Engineer: Two chains to start with. The target is the SOS response associated peptidase (SRAP) from Nitrosomonas, possibly one domain of it: MCGGIEYQDQKIYFPQPGASLPVRLRDGNVTWVTWGRRKDEAIGKFPNGGWARLSSIKSGKWKPWHPRPVLIVANRFMEKDQNNESHWIPLDTSMVIQGLLAERDNELRVYVVTIATPLEYAWIHDRWPRLVRDPNPNFCSGSNNCNYSQISNKRS
The binder is a nanobody, numbered sequentially along the chain rather than by an antibody scheme: QVQLQESGGGLVQAGGSLRLSCAASGTTFPFPVMGWYRQAPGKERELVAGINKDGKTNYADSVKSRFTISRDNAKNTVYLQMNSLKPEDTAVYYCAALIRLGGIYTYWGQGTQVTVSS

The predicted pose of the binder on its target:
């Protein structure tokens, strides 16, 4: 399973206590949301772990947590192979990781949406983070100048 | 032009074994990656096992220690040895092969049915 991401040259390893991910919400702001539910937390408040199968989402299994799609912004993500060796996979600049925002009792958690591994990487791991196109690459938090030339050169 | 043909499926009792084969035609070069996927009725297709041209392998947790993927690069053929079969292994098994031709392309076989009776 996806075990970490790199964001703005900082690596975040999901097993570390209190791990949070940079989530972009519908308003375009990036906020940090706790990754999943650890085994030692209260049973039944949130699903255990930090990954959500796309098939489980489509079948409605997440309905009790009022699921909302969100984007996890990252430059790279990490998977470990069967020999416990880490592979850092870069994302194209137009791509982000699909997240699932779960809510219970005014608390939010983010899960990495997973799919079956594409054949290119099938020798590494059997599950893969779902990668999606960033629909709002130019969105800013509604303050200050965030429309630099880098943003204006981006293709859809 | 690339065609993948699976064989070796069928009906088997729980605890039994089957060996799937997938032969590729339409190219003479070894594929960088080959693999087996499966799909049971009402479920999404899932990766069962993958192997690269150097022989590095990966397996789904549900089949580890029971299934073995191997390949014969000279024959452009990938195999799946399935031991200790369970009813949960019942699915259509699809062979897949990756090729690089200016881009990355995945070719799929038509699938072979594996049915494990209790």
């Amino acid at each position: 399973m996806c075990g970490g991401i790199e964001y703005q040259d900082q690596k975040i390893y999901f097993p570390q206590p209190g791990a949070s991910l940079p989530v972009r919400l519908r308003d375009g702001n990036v906020t940090w949301v706790t990754w999943g539910r650890r085994k030692d937390e209260a049973i039944g408040k949130f699903p255990n772990g930090g990954w959500a199968r796309l098939s489980s989402i489509k079948s409605g299994k997440w309905k009790p947590w009022h699921p909302r799609p969100v984007l996890i912004v990252a430059n790279r993500f990490m998977e470990k192979d069967q020999n416990n060796e880490s592979h850092w996979i870069p994302l194209d600049t137009s791509m982000v990781i699909q997240g699932l925002l779960a809510e219970r009792d005014n608390e939010l958690r983010v899960y990495v949406v997973t799919i079956a591994t594409p054949l290119e990487y099938a020798w590494i791991h059997d599950r893969w983070p779902r990668l999606v196109r960033d629909p709002n690459p130019n969105f800013c938090s509604g303050s200050n100048n965030c429309n630099y030339s880098q943003i204006s050169n981006k293709r859809s | 032009q690339v065609q993948l043909q699976e064989s070796g499926g069928g009906l088997v009792q729980a605890g039994g074994s089957l060996r799937l084969s997938c032969a590729a035609s339409g190219t003479t070069f070894p594929f960088p990656v080959m693999g087996w996927y499966r799909q049971a009725p009402g479920k999404e297709r899932e990766l069962v096992a993958g192997i690269n041209k150097d022989g590095k392998t990966n397996y789904a947790d549900s089949v580890k220690s029971r299934f073995t993927i191997s390949r014969d690069n000279a024959k452009n053929t990938v195999y799946l040895q399935m031991n200790s079969l369970k009813p949960e292994d019942t699915a259509v098994y699809y062979c897949a092969a990756l090729i690089r031709l200016g881009g990355i392309y995945t070719y799929w076989g038509q699938g072979t049915q594996v049915t494990v009776s209790s």
Where on the target does the binder sit?

Analyst: On a patch built around target residues Leu119, Ala122 and Trp123, with acidic target residues Asp81, Glu85, Glu120 and Asp126 around it. In the binder, Val33 (CDR1), Asn52, Lys56 and Asn58 (CDR2), and Ala96, Leu98, Arg100 and Thr106 (CDR3) all make contact, helped by framework residues such as Tyr37 and Leu47. Everything here is computed: the structures are models, and each verdict on binding is a prediction drawn from a score of the modelled interface, not a measurement.

Engineer: The first candidate has two mutations, Lys56 to Arg in CDR2 and Thr106 to Asp in CDR3. How does it do?

Analyst: It is far less likely to bind, by the model, so the starting design remains the running best. Lys56 lies against target Trp123 and Thr106 against target Leu119. The model finds no dependable placement for the candidate, so its new contacts can't be read. Asp106 may be the problem, since it puts a charge beside a greasy leucine, but the pair doesn't separate the two mutations.

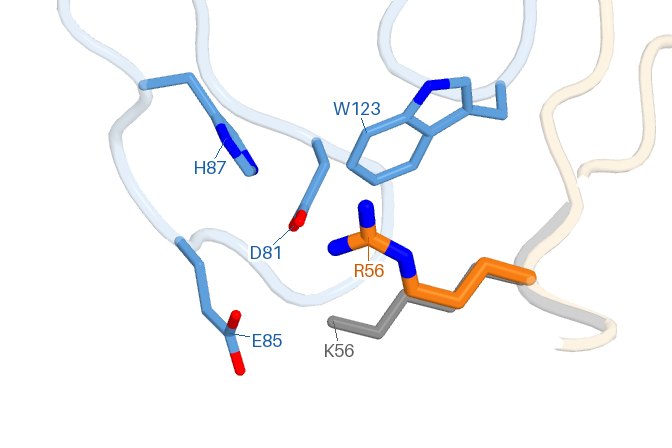
Lys56 to Arg laid onto the earlier design's pose, with the old side chain gray, the new one orange and target residues Asp81, Glu85, His87 and Trp123 blue. Here and below, any dashes link polar atoms that lie close in one sampled model; the discussion ignores those that don't recur across predictions.

Engineer: Next, two CDR2 mutations on the starting design: Asn52 to Asp and Asn58 to Asp. What changes?

Analyst: Predicted affinity falls sharply, and the running best is unchanged. Asn52 rests on target Trp123. Asn58 does more: it hydrogen-bonds to target Gln82 and to the backbone of Ala122, and touches Trp123, Ile124 and His125. With both changed, the modelled complex is no longer reliable. A likely reason is charge, as two new acids arrive near a target surface that is already acidic.

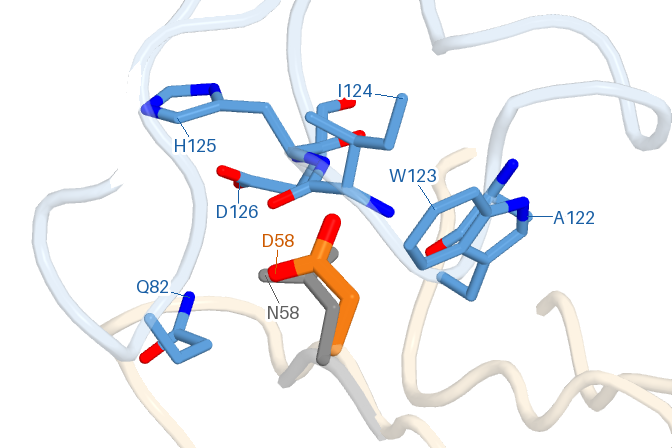
Asn58 to Asp laid onto the earlier design's pose, near target residues Gln82, Ala122, Trp123, Ile124, His125 and Asp126.

Engineer: The third candidate changes two neighbours in CDR2, Gly50 to Thr and Ile51 to Val. Neither looks like a major contact. Does it matter?

Analyst: It does: the pair is predicted to weaken binding severely, and the starting design is kept. Gly50 only grazes target Ala122 and Trp123, and Ile51 only grazes Trp123, so the lost contacts don't explain so large a drop. One possibility is size, because threonine is bulkier than glycine and position 50 lies close to the target.

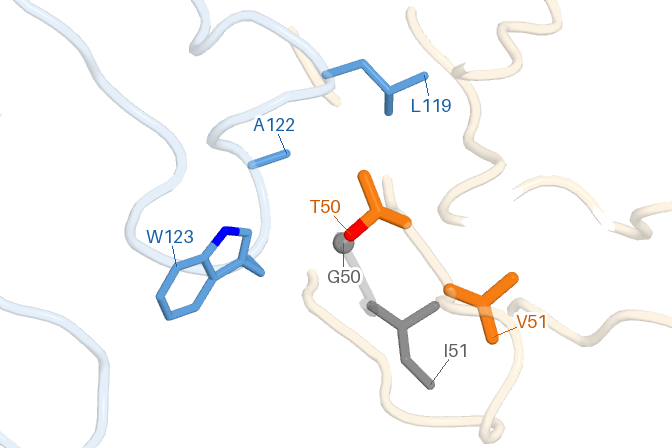
Gly50 to Thr and Ile51 to Val, near target residues Leu119, Ala122 and Trp123.

Engineer: Now Asn58 to Asp again, this time with Arg100 to Tyr in CDR3. What does the model say?

Analyst: Much less likely to bind, and not carried forward. Arg100 forms a salt bridge with target Glu120, which an uncharged tyrosine can't do. Asp58 again replaces the asparagine that bonds to Gln82 and the Ala122 backbone. Either loss could hurt, and this candidate can't say which counts for more.

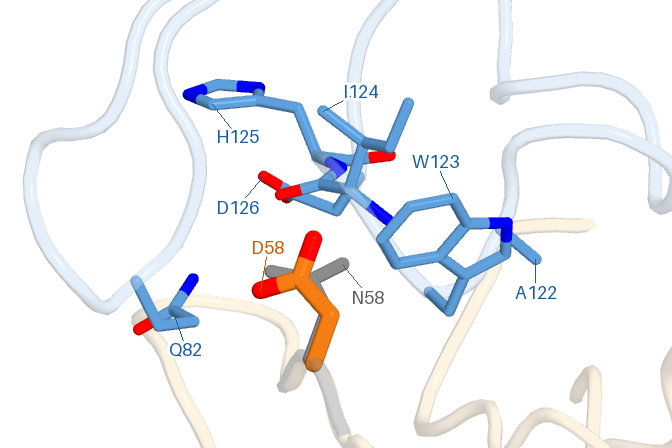
Asn58 to Asp laid onto the earlier design's pose, near target residues Gln82, Ala122, Trp123, Ile124, His125 and Asp126.

Engineer: Lys56 to Arg returns, now paired with Tyr59 to Ile, also in CDR2. Is the result any different?

Analyst: Yes, this candidate is predicted to strengthen binding, and it becomes the running best. Lys56 only lay against target Trp123. Arg56 keeps that contact and adds salt bridges with target Asp81 and Glu85, a natural match of positive with negative charge. Position 59 hardly meets Gln82 before or after. The new salt bridges are the visible gain, though the share owed to Ile59 remains unknown.

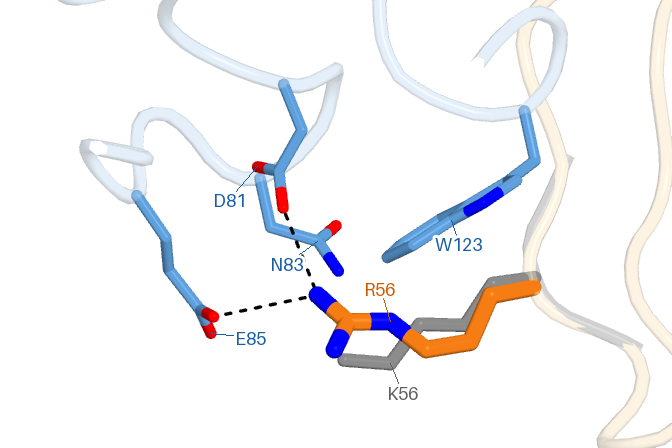
Lys56 to Arg, near target residues Asp81, Asn83, Glu85 and Trp123.

Engineer: On that new background, two CDR3 mutations: Leu98 to Asn and Ile104 to Thr. Better or worse?

Analyst: Far worse in predicted affinity, so the running best stays. Leu98 sits against target Leu119 and Glu120, while Ile104 just brushes Glu120. Both mutations swap an oily side chain for a polar one, which probably suits the Leu119 surface poorly. Leu98 has more contact to lose, but the two aren't tested apart.

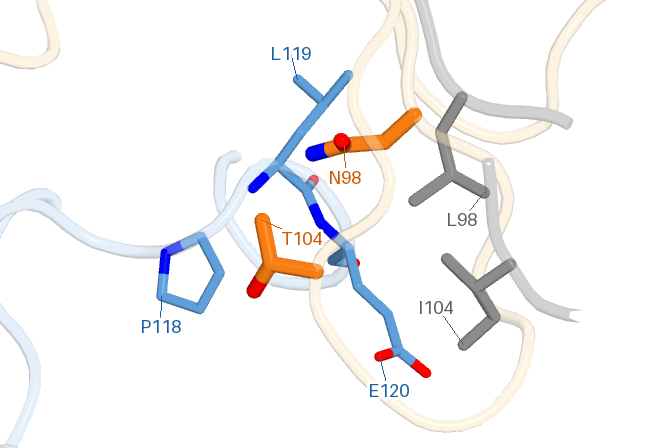
Leu98 to Asn and Ile104 to Thr laid onto the earlier design's pose, near target residues Pro118, Leu119 and Glu120.

Engineer: What about Asn58 to Val with Ile104 to Lys?

Analyst: The model strongly disfavours it, and nothing is carried forward. Valine brings no charge to position 58, but its side chain can't hydrogen-bond either, so the links from Asn58 to Gln82 and the Ala122 backbone have no replacement. Lys104 would place a positive charge near target Glu120, which looks reasonable on paper, yet the candidate still fails to give a trustworthy pose.

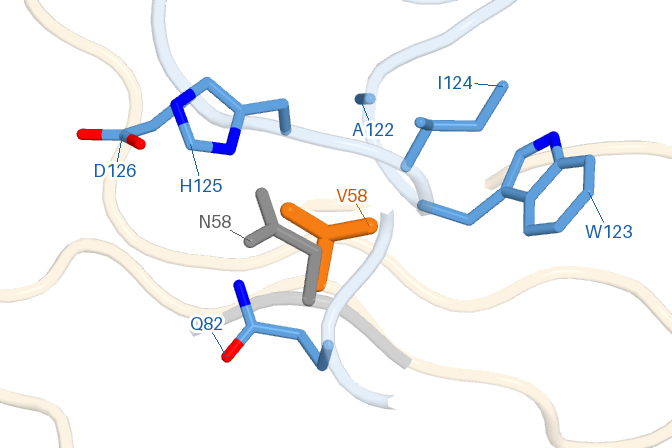
Asn58 to Val laid onto the earlier design's pose, near target residues Gln82, Ala122, Trp123, Ile124, His125 and Asp126.

Engineer: The next candidate puts Asp at Gly50 and turns Arg56 back to Lys. How does that fare?

Analyst: Predicted binding drops heavily, and the running best keeps Gly50 and Arg56. Lys56 was tolerated in the starting design, so suspicion leans towards Asp50, which adds both bulk and negative charge where glycine grazes Ala122 and Trp123. That is an inference, since the mutations came together.

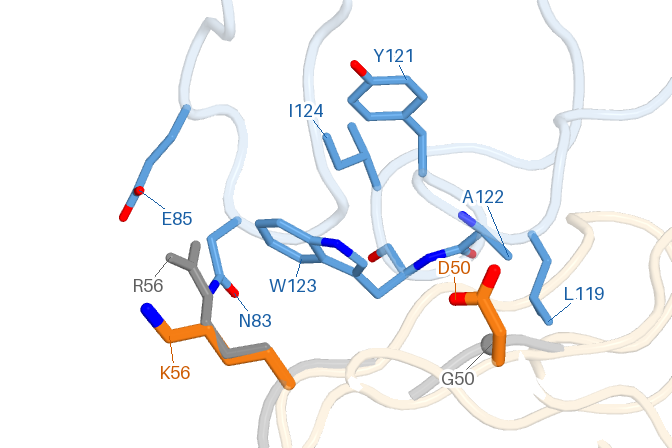
Gly50 to Asp and Arg56 to Lys laid onto the earlier design's pose, near target residues Asn83, Glu85, Leu119, Tyr121, Ala122, Trp123 and Ile124.

Engineer: Two more in CDR3: Ala96 to Gly and Thr106 to Glu. An acid at 106 again, but a longer one.

Analyst: This candidate is more likely to bind, by the model, and takes over as the running best. Gly96 touches target Leu119 less than Ala96 did, Glu106 still rests on that leucine, and the binder's framework Trp108 now reaches it too. The added contact between Trp108 and Leu119, both hydrophobic, may account for some of the gain. Which mutation brings it about is not resolved.

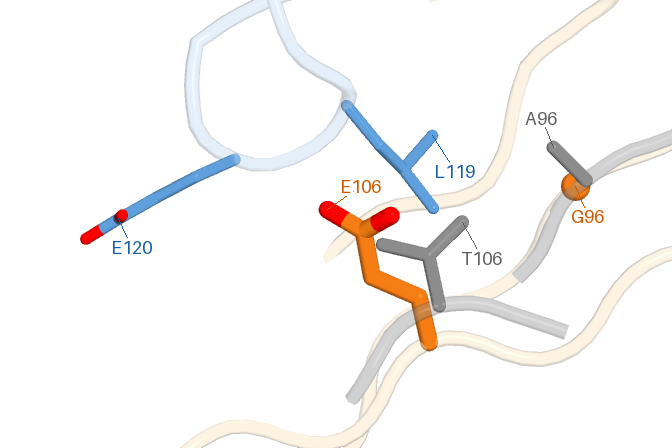
Ala96 to Gly and Thr106 to Glu, near target residues Leu119 and Glu120.

Engineer: A single mutation now, Pro32 to Asp in CDR1. Does it reach the target?

Analyst: No, yet predicted affinity rises and the mutation is kept. Neither Pro32 nor Asp32 holds a steady contact with the target, so the interface doesn't explain the improvement. Because the mutation stands alone, the gain does belong to it.

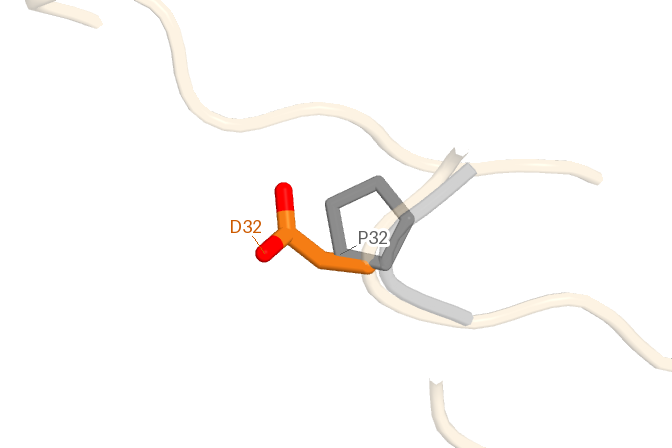
Pro32 to Asp, with no target residue close enough to be drawn.

Engineer: Next, Gly35 to Ser in CDR1 with Ile59 to Leu in CDR2. Both look mild.

Analyst: The pair is predicted to weaken binding, clearly though not drastically, and the running best stands. Ser35 brushes target Ala122 as well as Leu119, and Leu59 meets Gln82 as faintly as Ile59 did. Meanwhile Val33 loses its contact with Leu119. The larger Ser35 may disturb that nearby packing, but the pairing leaves this open.

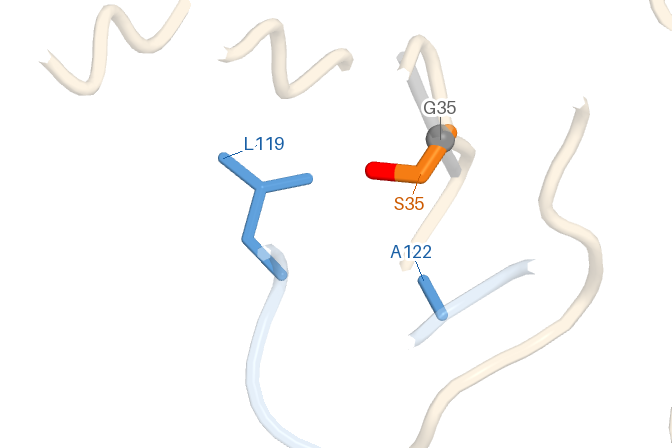
Gly35 to Ser, near target residues Leu119 and Ala122.

Engineer: Could bigger, greasier side chains help in CDR2? This candidate has Asn52 to Ile and Asn58 to Trp.

Analyst: Not according to the model, which rates it far less likely to bind; it is dropped. In the running best, Asn58 bonds to the backbone of target Ala122 and His125. Trp58 touches more residues, from Gln82 to Asp126, but loses those bonds. Ile52 stays on Trp123. Elsewhere Arg56 gives up its salt bridges with Asp81 and Glu85, and Glu44 its contact with Ser55. Broad aromatic contact seems a poor trade for those polar links.

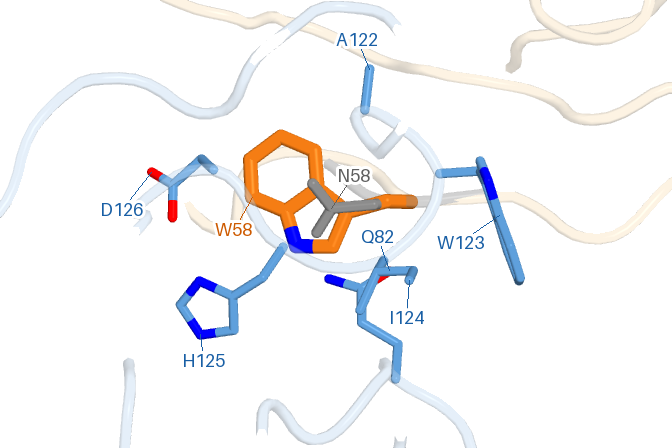
Asn58 to Trp, near target residues Gln82, Ala122, Trp123, Ile124, His125 and Asp126.

Engineer: And Ile51 to Arg together with Asn52 to His?

Analyst: Predicted affinity is essentially level, so the running best is retained. His52 still lies on target Trp123, and Arg51 only skims it, as Ile51 did. Arg56 loses both salt bridges here, yet the prediction barely moves. The contacts don't show what compensates.

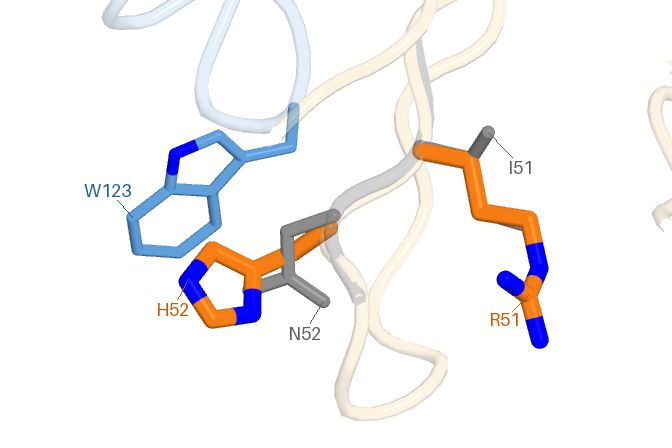
Ile51 to Arg and Asn52 to His, near target residue Trp123.

Engineer: Asn58 to Asp comes back, with Val33 to Phe in CDR1. Does the newer background rescue it?

Analyst: It doesn't: binding is predicted to be much weaker, and the running best is untouched. Val33 contacts target Leu119, Glu120 and Trp123, and Asn58 holds the Ala122 and His125 backbone. No credible pose survives the double change. Asp58 again adds negative charge near Asp126, a plausible cause, while Phe33 may contribute through its size.

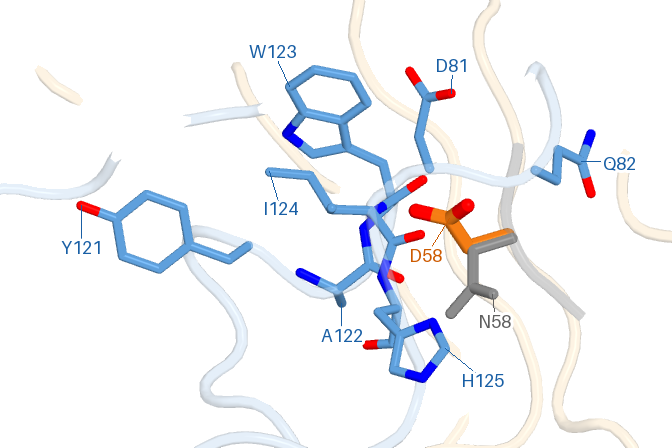
Asn58 to Asp laid onto the earlier design's pose, near target residues Asp81, Gln82, Tyr121, Ala122, Trp123, Ile124 and His125.

Engineer: Then Gly50 to Ser, on its own. It is about the smallest step away from glycine that adds a polar group.

Analyst: Even so, the model makes it far less likely to bind, and Gly50 stays. Ser50 actually gains hydrogen bonds to the backbone of target Ala122 and Trp123. In exchange, Val33 loses Trp123 and Asn58 loses Ile124. The likeliest reading is that any side chain here crowds its neighbours. With a single mutation, the drop is attributable to position 50.

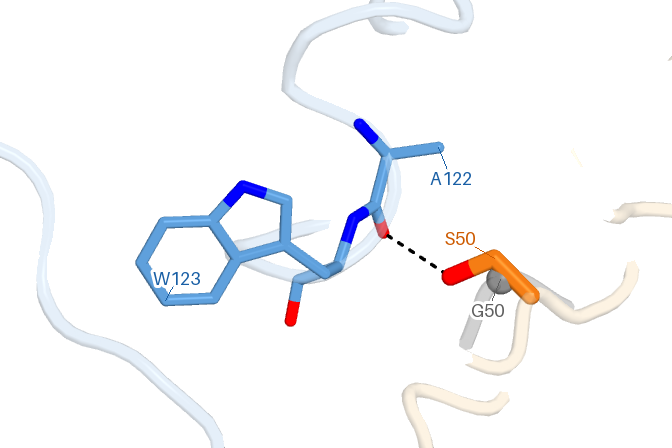
Gly50 to Ser, near target residues Ala122 and Trp123.

Engineer: Which design comes out on top overall?

Analyst: The one carrying Pro32 to Asp, Lys56 to Arg, Tyr59 to Ile, Ala96 to Gly and Thr106 to Glu. It is predicted to bind far better than the starting design, with a confidently modelled interface: QVQLQESGGGLVQAGGSLRLSCAASGTTFPFDVMGWYRQAPGKERELVAGINKDGRTNIADSVKSRFTISRDNAKNTVYLQMNSLKPEDTAVYYCGALIRLGGIYEYWGQGTQVTVSS

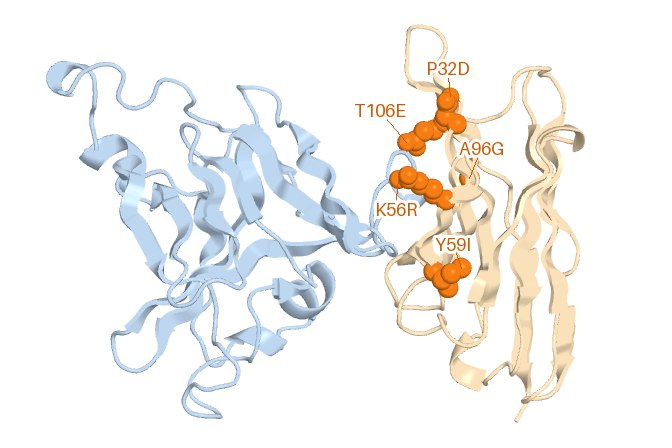
The whole final complex, target pale blue and binder pale orange, with side chains that differ from the start as orange spheres.

Engineer: So what does this target want from a binder?

Analyst: The predictions favor a hydrophobic centre with well-placed polar and positive groups around it. Val33 and Leu98 serve the centre, against target Leu119 and its neighbours; polar Asn98 fared badly, though only alongside a change at 104. Position 58 wants asparagine, neutral and able to hydrogen-bond: Asp, Val and Trp all did poorly there, always with a partner mutation. Position 50 wants glycine. Thr, Asp and Ser all failed, and Ser failed alone.

Positive charge suits the acidic rim. Arg100 pairs with Glu120, and Arg56 with Asp81 and Glu85, though the level result without Arg56's salt bridges suggests they aren't decisive. At 106, Glu is acceptable beside Gly96, whereas Asp appeared only in a failed pair. Asp32 helps for reasons the contacts don't reveal.

What to avoid is bulk at 50 and new negative charge at 58. One untested weakness remains: binder Asp61 sits close to target Asp126, like charge facing like.